# A nanobody against a YCII-related protein

The surface this nanobody covers is a patch of helices, strands and connecting loops on a YCII-related domain-containing protein from Fundidesulfovibrio. Every structure and binding effect described here comes from computation, not measurement.

Target sequence (possibly one domain of the protein): MQADQTYLMLFEPNRPDFLQTMTDEERSVMTAHGAHCRELAAQGRVVLLGVCTDGAYGVLVFRAQSPEESRAFFEADPAVRAGIVTPRLHPFQVAMP

Starting nanobody: QVKLEESGGGLVQAGRSLRLSCAASEHTSGILYMGWFRQAPGKERESVAVIFSGGESISYADSVKGRFTISRDNAKKTLYLQMNSLKPEDTAVYYCAAESVREFFETSWGQGTQVTVSS

Modelled complex:
């Protein structure tokens, strides 16, 4: 692989109390979201994965070879496809180790 | 991965109480939630009670509100479910679950403990 680009993905839940009111169906979608991220991590592409404990955002910092590849991952995410989060994708540069 | 072990299940008469325990094998600091779920024969698994981030937010299924109480002892790394006024409808296998952010939103499940409520 040539030099990968880094991207920031923000996942904003579609309601402020999502963490507290998650349905069983939404929980199942988030499990699939986790599997999706683990597949990317298995390829060595995840820099950081986290969640704001106040429910504001899920955060994924990851590497992709092209903008097209970064969008493909974004579009395939089960949480995005189910419409329970609003995603935002941005090119990103890590400033500190 | 968090290892979870349930205990406290059994056969109990309707109207009586039972307390379930769930021992976690490691720190819960990276845990988004911990909770109790149940599955009756021929039915899908459903949430019963869930504690979010540090135990400050608790959610109960409507069918158990006022009868069941979830609590957590962080020092002992143990989750509890106090089940009062038990009904035959509460008969199920009860599972402890935890979702760890550290493991990319993978839910960890215990093996389950049977609760049987006789009329």

Residues are numbered sequentially along each chain, without an antibody numbering scheme. All swaps are in the binder, and each variant is compared with the baseline, the best design so far.

## The three CDR loops

Q: The starting design has no reliable pose, so its contacts are unknown. What does L32I+T107Y, in CDR1 and CDR3, do?

A: The pair is predicted to be tolerated, with no gain, and is not kept. The pose stays uncertain, so contacts offer no explanation.

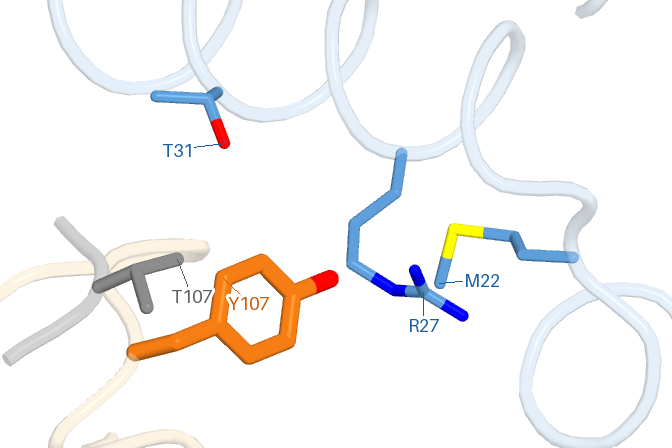
T107Y with target M22, R27 and T31; close-ups show the old side chain gray, the new one orange and target residues blue. Only one of the repeated predictions is pictured each time, with dashes for its possible hydrogen bonds; some don't hold up in repeat predictions, and the text doesn't count them.

Q: How does S59D fare, putting a negative charge on a CDR2 serine with no known partner?

A: Predicted affinity is about the same, and serine stays. The binder still has no dependable placement.

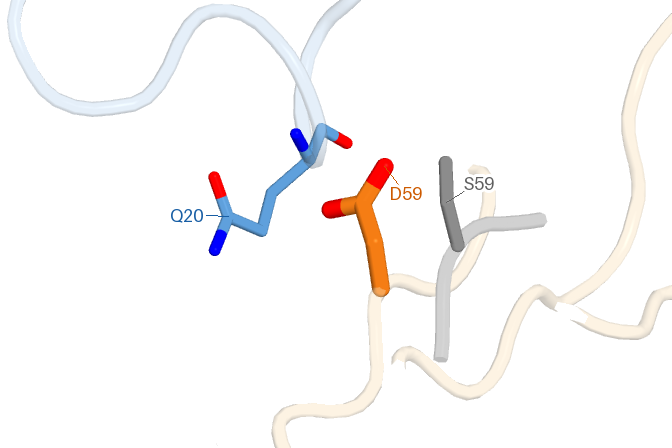
S59D with target Q20.

## CDR3 positions 104 and 105

Q: The binder's F105 has no assignable contacts either. What follows from F105E?

A: The variant ranks worse and is dropped. Its pose is unresolved, but trading an aromatic ring for a carboxylate may remove useful nonpolar surface.

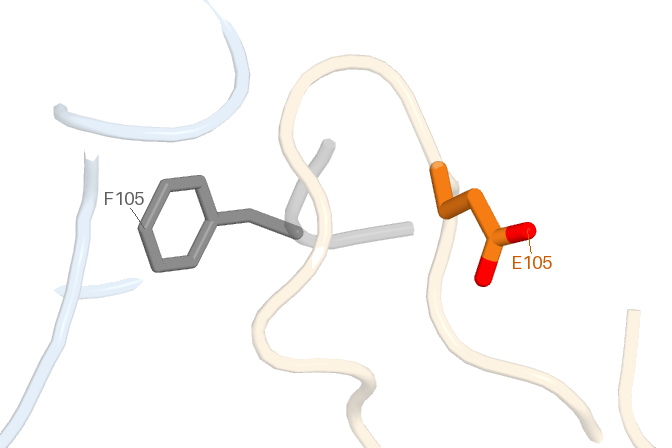
F105E, with the old binder laid onto the new pose and no target residue near enough to draw.

Q: F104I+F105I exchanges two rings, neither reliably placed, for branched aliphatic side chains. What is the result?

A: This design is predicted to bind more weakly and is set aside. Hydrophobicity alone seems insufficient, though without a firm pose or separate swaps, neither position can be blamed.

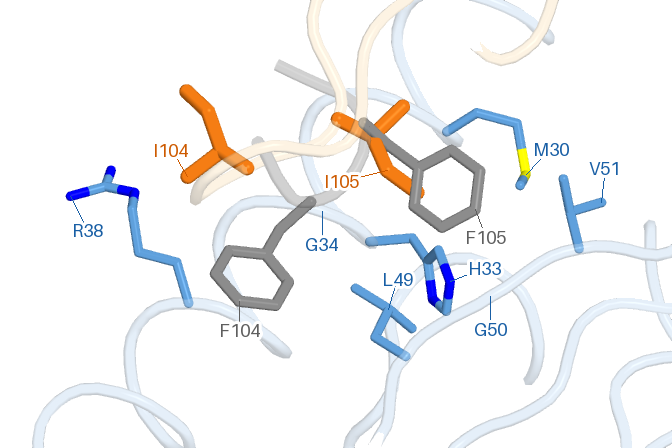
F104I+F105I with target M30, H33, G34, R38, L49 and V51.

Q: F104Y adds a hydroxyl to one of those unplaced rings. How does it compare?

A: It ranks better and becomes the baseline. A pose now emerges: the binder's Y104 lies against target H33, G34, C37, L49 and G50, hydrogen-bonds to H33, and makes a backbone hydrogen bond with R38. A ring with a polar tip may help seat this early design between helix and strand.

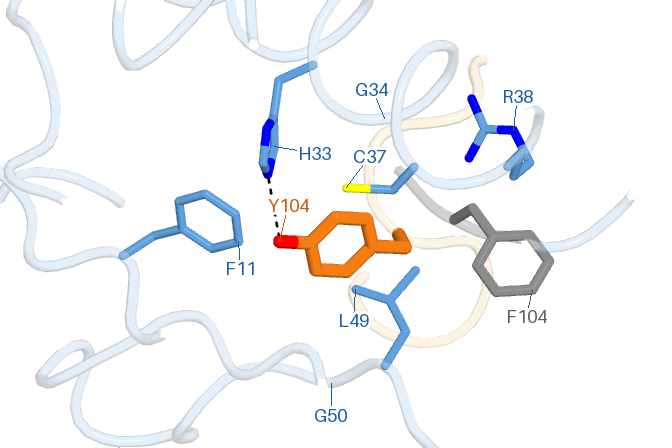
F104Y with target H33, G34, C37, R38, L49 and G50.

## Around target L19 and M22

Q: In this pose, the binder's F52 in CDR2 rests on target M22, and its F105 on target L19, M30 and H33. What does F52Y+F105W do?

A: Predicted affinity is much higher, and both swaps enter the baseline. Y52 contacts target L19 and Q20 and hydrogen-bonds to R27 and the M22 backbone. W105 covers target L19, M22 and M30, while the binder's Y33 also gains M22. The broad indole plausibly suits this leucine and methionine cluster, but the pair alone cannot apportion credit.

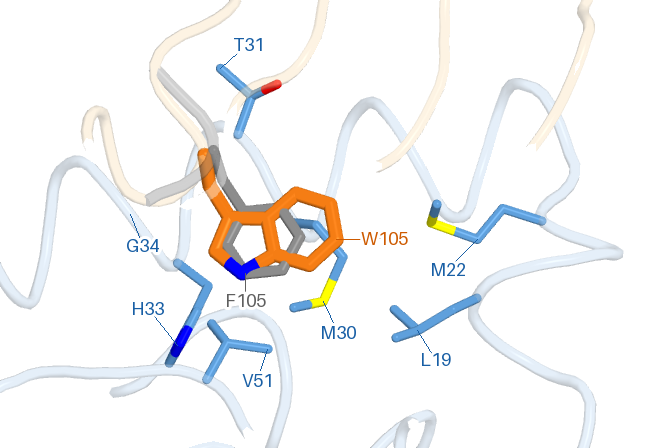
F105W with target L19, M22, M30, T31, H33, G34 and V51.

Q: The binder's T28, in CDR1, makes no consistent contact with the target. What about T28L?

A: The swap is predicted to be severely damaging and is rejected. Leucine finds no steady partner either. Elsewhere, the binder's Y33 loses target M22 and its F37 gains target R27. Local contacts do not explain the loss; an altered CDR1 shape is one possibility.

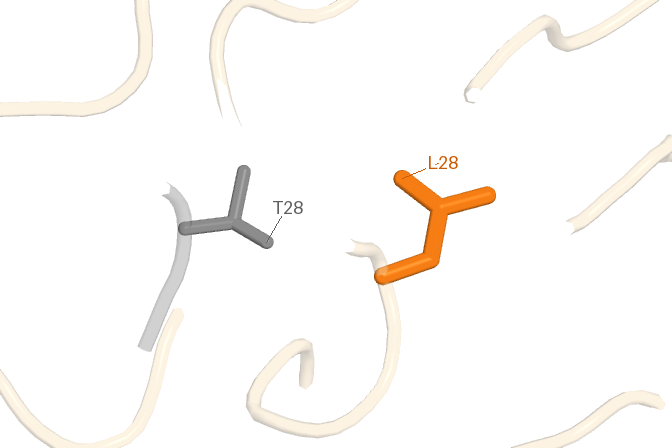
T28L, with the old binder laid onto the new pose and no target residue within drawing range.

Q: The binder's W105 spans target L19, M22 and M30. How does W105Y fare?

A: It ranks far worse, so tryptophan stays. Tyrosine touches target M30 and H33 but no longer L19 or M22. Again the binder's Y33 loses M22 and its F37 meets R27. This single swap suggests that the larger double ring is needed to bridge the hydrophobic cluster.

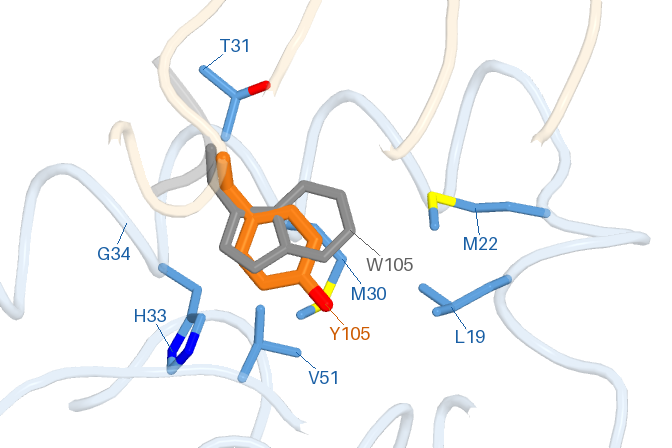
W105Y with target L19, M22, M30, H33 and V51.

## The target's V51 to D54 stretch

Q: The binder's V101, in CDR3, only grazes target V51 and T53. What comes of V101I?

A: The variant is predicted to bind much more weakly and is discarded. Isoleucine does pack against both residues, and the binder's W105 and F37 gain target F18 and R27, respectively. However, the binder's S47 loses a backbone hydrogen bond with target D24. The extra methyl group may nudge the binder out of its fit, so more contact need not help.

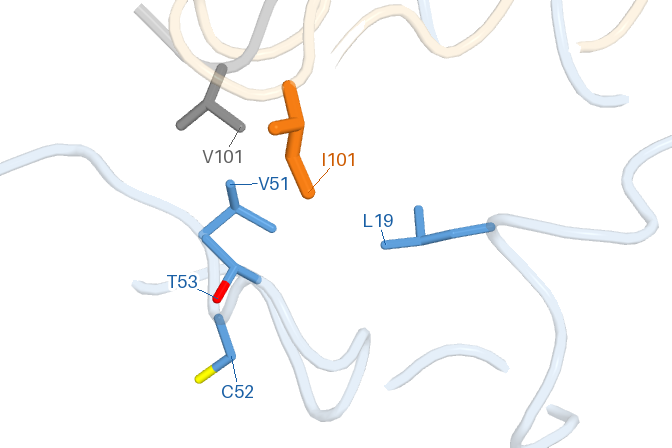
V101I with target L19, V51, C52 and T53.

Q: The binder's Y52 touches target L19 and Q20 and hydrogen-bonds to R27 and the M22 backbone. What happens with Y52L?

A: The swap is predicted to be advantageous and joins the baseline. The pose shifts: L52 sits against target L19 and D54, and the binder's L32 gains target L19, V51 and T53. The binder's Y33 stops packing on R27, and its S47 gives up hydrogen bonds to D24. The smaller side chain may let CDR1 settle onto this largely nonpolar patch, outweighing the lost polar contacts.

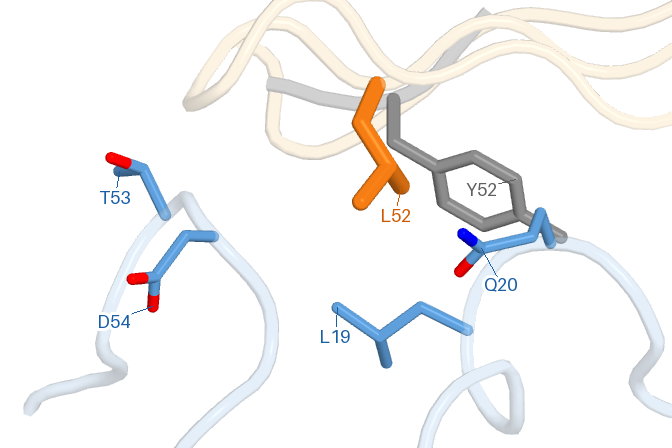
Y52L with target L19, Q20, T53 and D54, the old binder laid onto the new pose.

## Around target Q20 and R27

Q: The binder's S57, in CDR2, hydrogen-bonds to target Q20, and its T107 lies against target R27. How does S57R+T107D compare?

A: Predicted affinity is lower, and neither swap is kept. R57 bonds to the backbone of target D54 instead, while D107 scarcely reaches R27. The binder's E106 gains target R38, but its framework residues R45 and W109 lose D24 and R27, respectively. Either swap could be responsible.

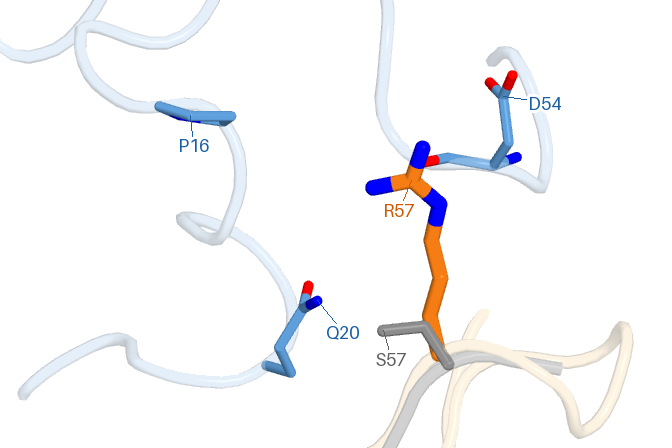
S57R with target P16, Q20 and D54.

Q: The binder's G30, in CDR1, has no regular partner, while its T107 rests on target R27. What does G30D+T107D do?

A: It ranks worse, leaving the baseline in place. D30 makes no steady contact, D107 again only brushes R27, and the binder's E106 picks up target R38. Suspicion falls on the swap these two variants share.

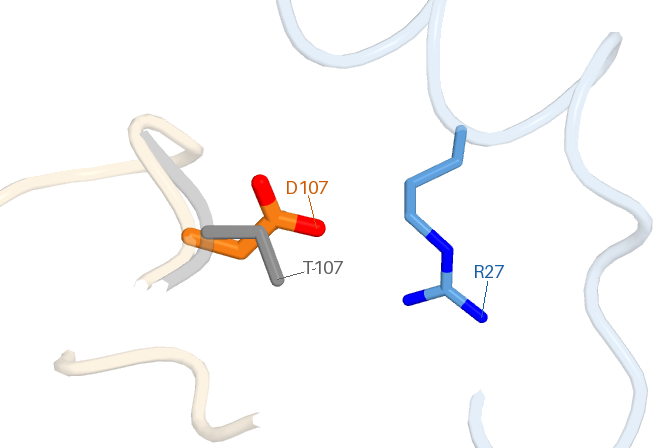
T107D with target R27.

Q: What does T107D do alone, replacing the threonine that packs against target R27?

A: Predicted affinity is far lower, and threonine is retained. Aspartate forms no salt bridge and hardly touches the arginine. The binder's E106 again gains target R38, but its Y33 loses a hydrogen bond to R27 and its R45 comes close to that like charge. Threonine probably supports a packing arrangement around R27 that aspartate disturbs. Why the paired variants suffer less is unclear.

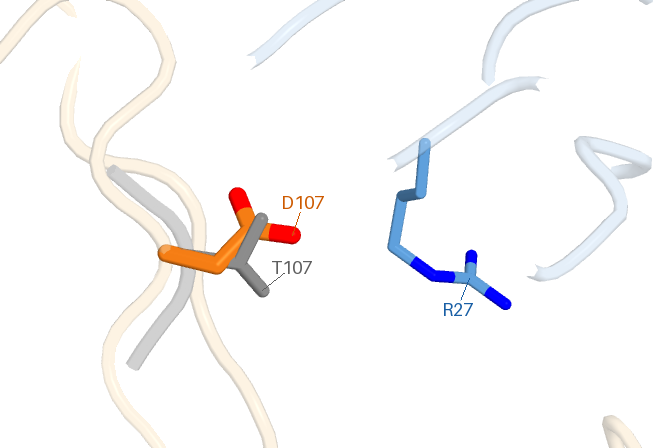
T107D as a single swap, with target R27.

## Beside target D54 and H33

Q: The binder's G55, in CDR2, has no lasting contact with the target. What is the effect of G55T?

A: It is predicted to be tolerated, ranking about level, and is not adopted. Threonine touches target D54, a contact that seems to add little.

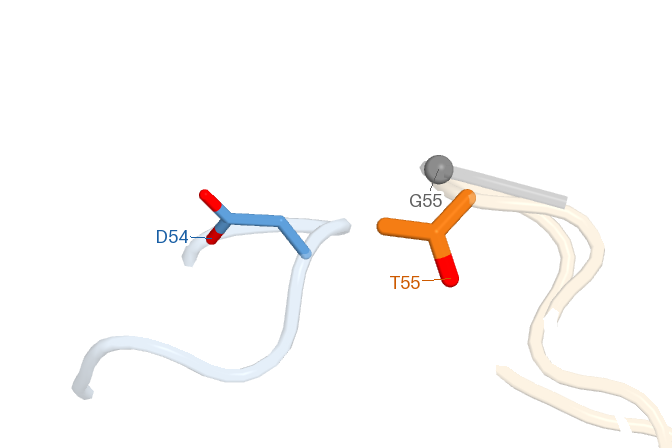
G55T with target D54.

Q: The binder's Y104 packs against target H33, G34, C37 and L49, hydrogen-bonds to H33 and has a backbone bond with R38; its G55 has no partner. How does G55T+Y104I fare?

A: Predicted affinity is essentially unchanged, so the baseline stands. T55 meets target D54, and I104 keeps the R38 bond while packing on target V51. The binder's W105 gains target H33 and G34 but loses M22. Its E106 gains R38, while its E103 loses a backbone bond there. These exchanges may roughly cancel.

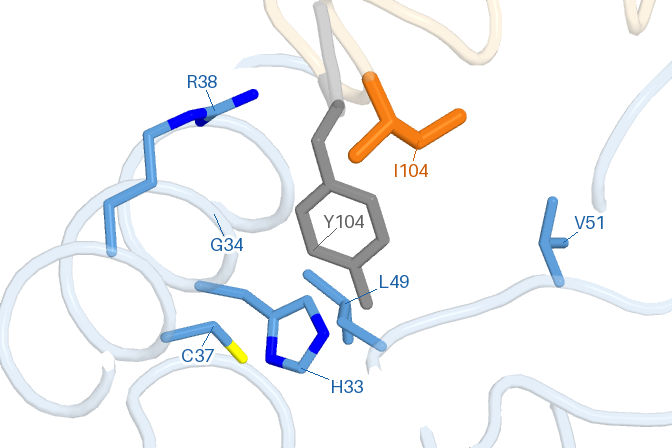
Y104I with target H33, G34, C37, R38, L49 and V51.

Q: What does Y104I do by itself, removing the ring that contacts target H33, G34, C37 and L49?

A: It ranks about the same, and tyrosine stays. I104 again contacts target V51 and keeps the R38 backbone bond, while W105 trades target M22 for H33 and G34. The binder's S47 gains a bond to the Q20 backbone, but its V101 loses V51 and its E103 loses R38. With tryptophan next door to cover the vacated helix surface, tyrosine appears dispensable.

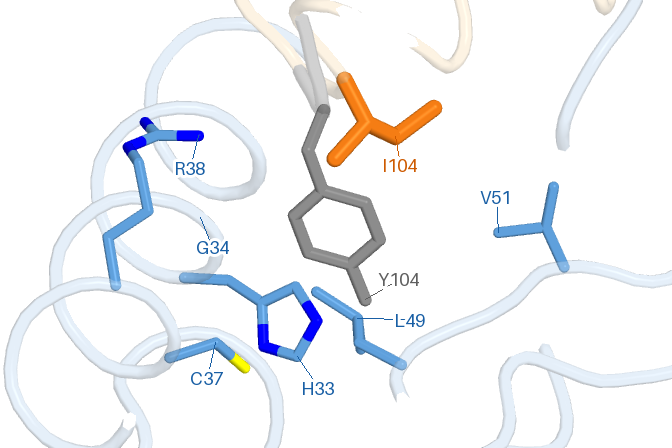
Y104I as a single swap, with target H33, G34, C37, R38, L49 and V51.

## The whole interface

The best design carries F52L+F104Y+F105W. It ranks far better than the start and has a confidently predicted interface.

Final nanobody: QVKLEESGGGLVQAGRSLRLSCAASEHTSGILYMGWFRQAPGKERESVAVILSGGESISYADSVKGRFTISRDNAKKTLYLQMNSLKPEDTAVYYCAAESVREYWETSWGQGTQVTVSS

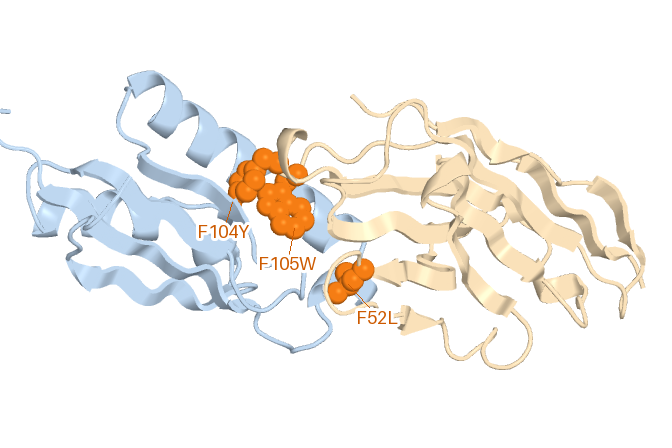
The final complex, target pale blue and binder pale orange, with side chains that differ from the start as orange spheres.

The predictions favor tryptophan at binder position 105, across target L19, M22 and M30. Position 104 accepts tyrosine or, with W105 present, isoleucine, both keeping a backbone bond to target R38. Leucine is preferred to tyrosine at 52, in a pose that brings the binder's L32 onto target L19, V51 and T53. Valine suits 101, and threonine suits 107, where it surrounds target R27 together with the binder's Y33, F37 and W109. Modelled salt bridges join binder R45 to target D24 and binder E106 to target R38, though no swap tests them directly.

The predictions argue against glutamate or tyrosine at binder position 105, isoleucine at 101, leucine at 28, and aspartate at 107, despite the opposite charge nearby.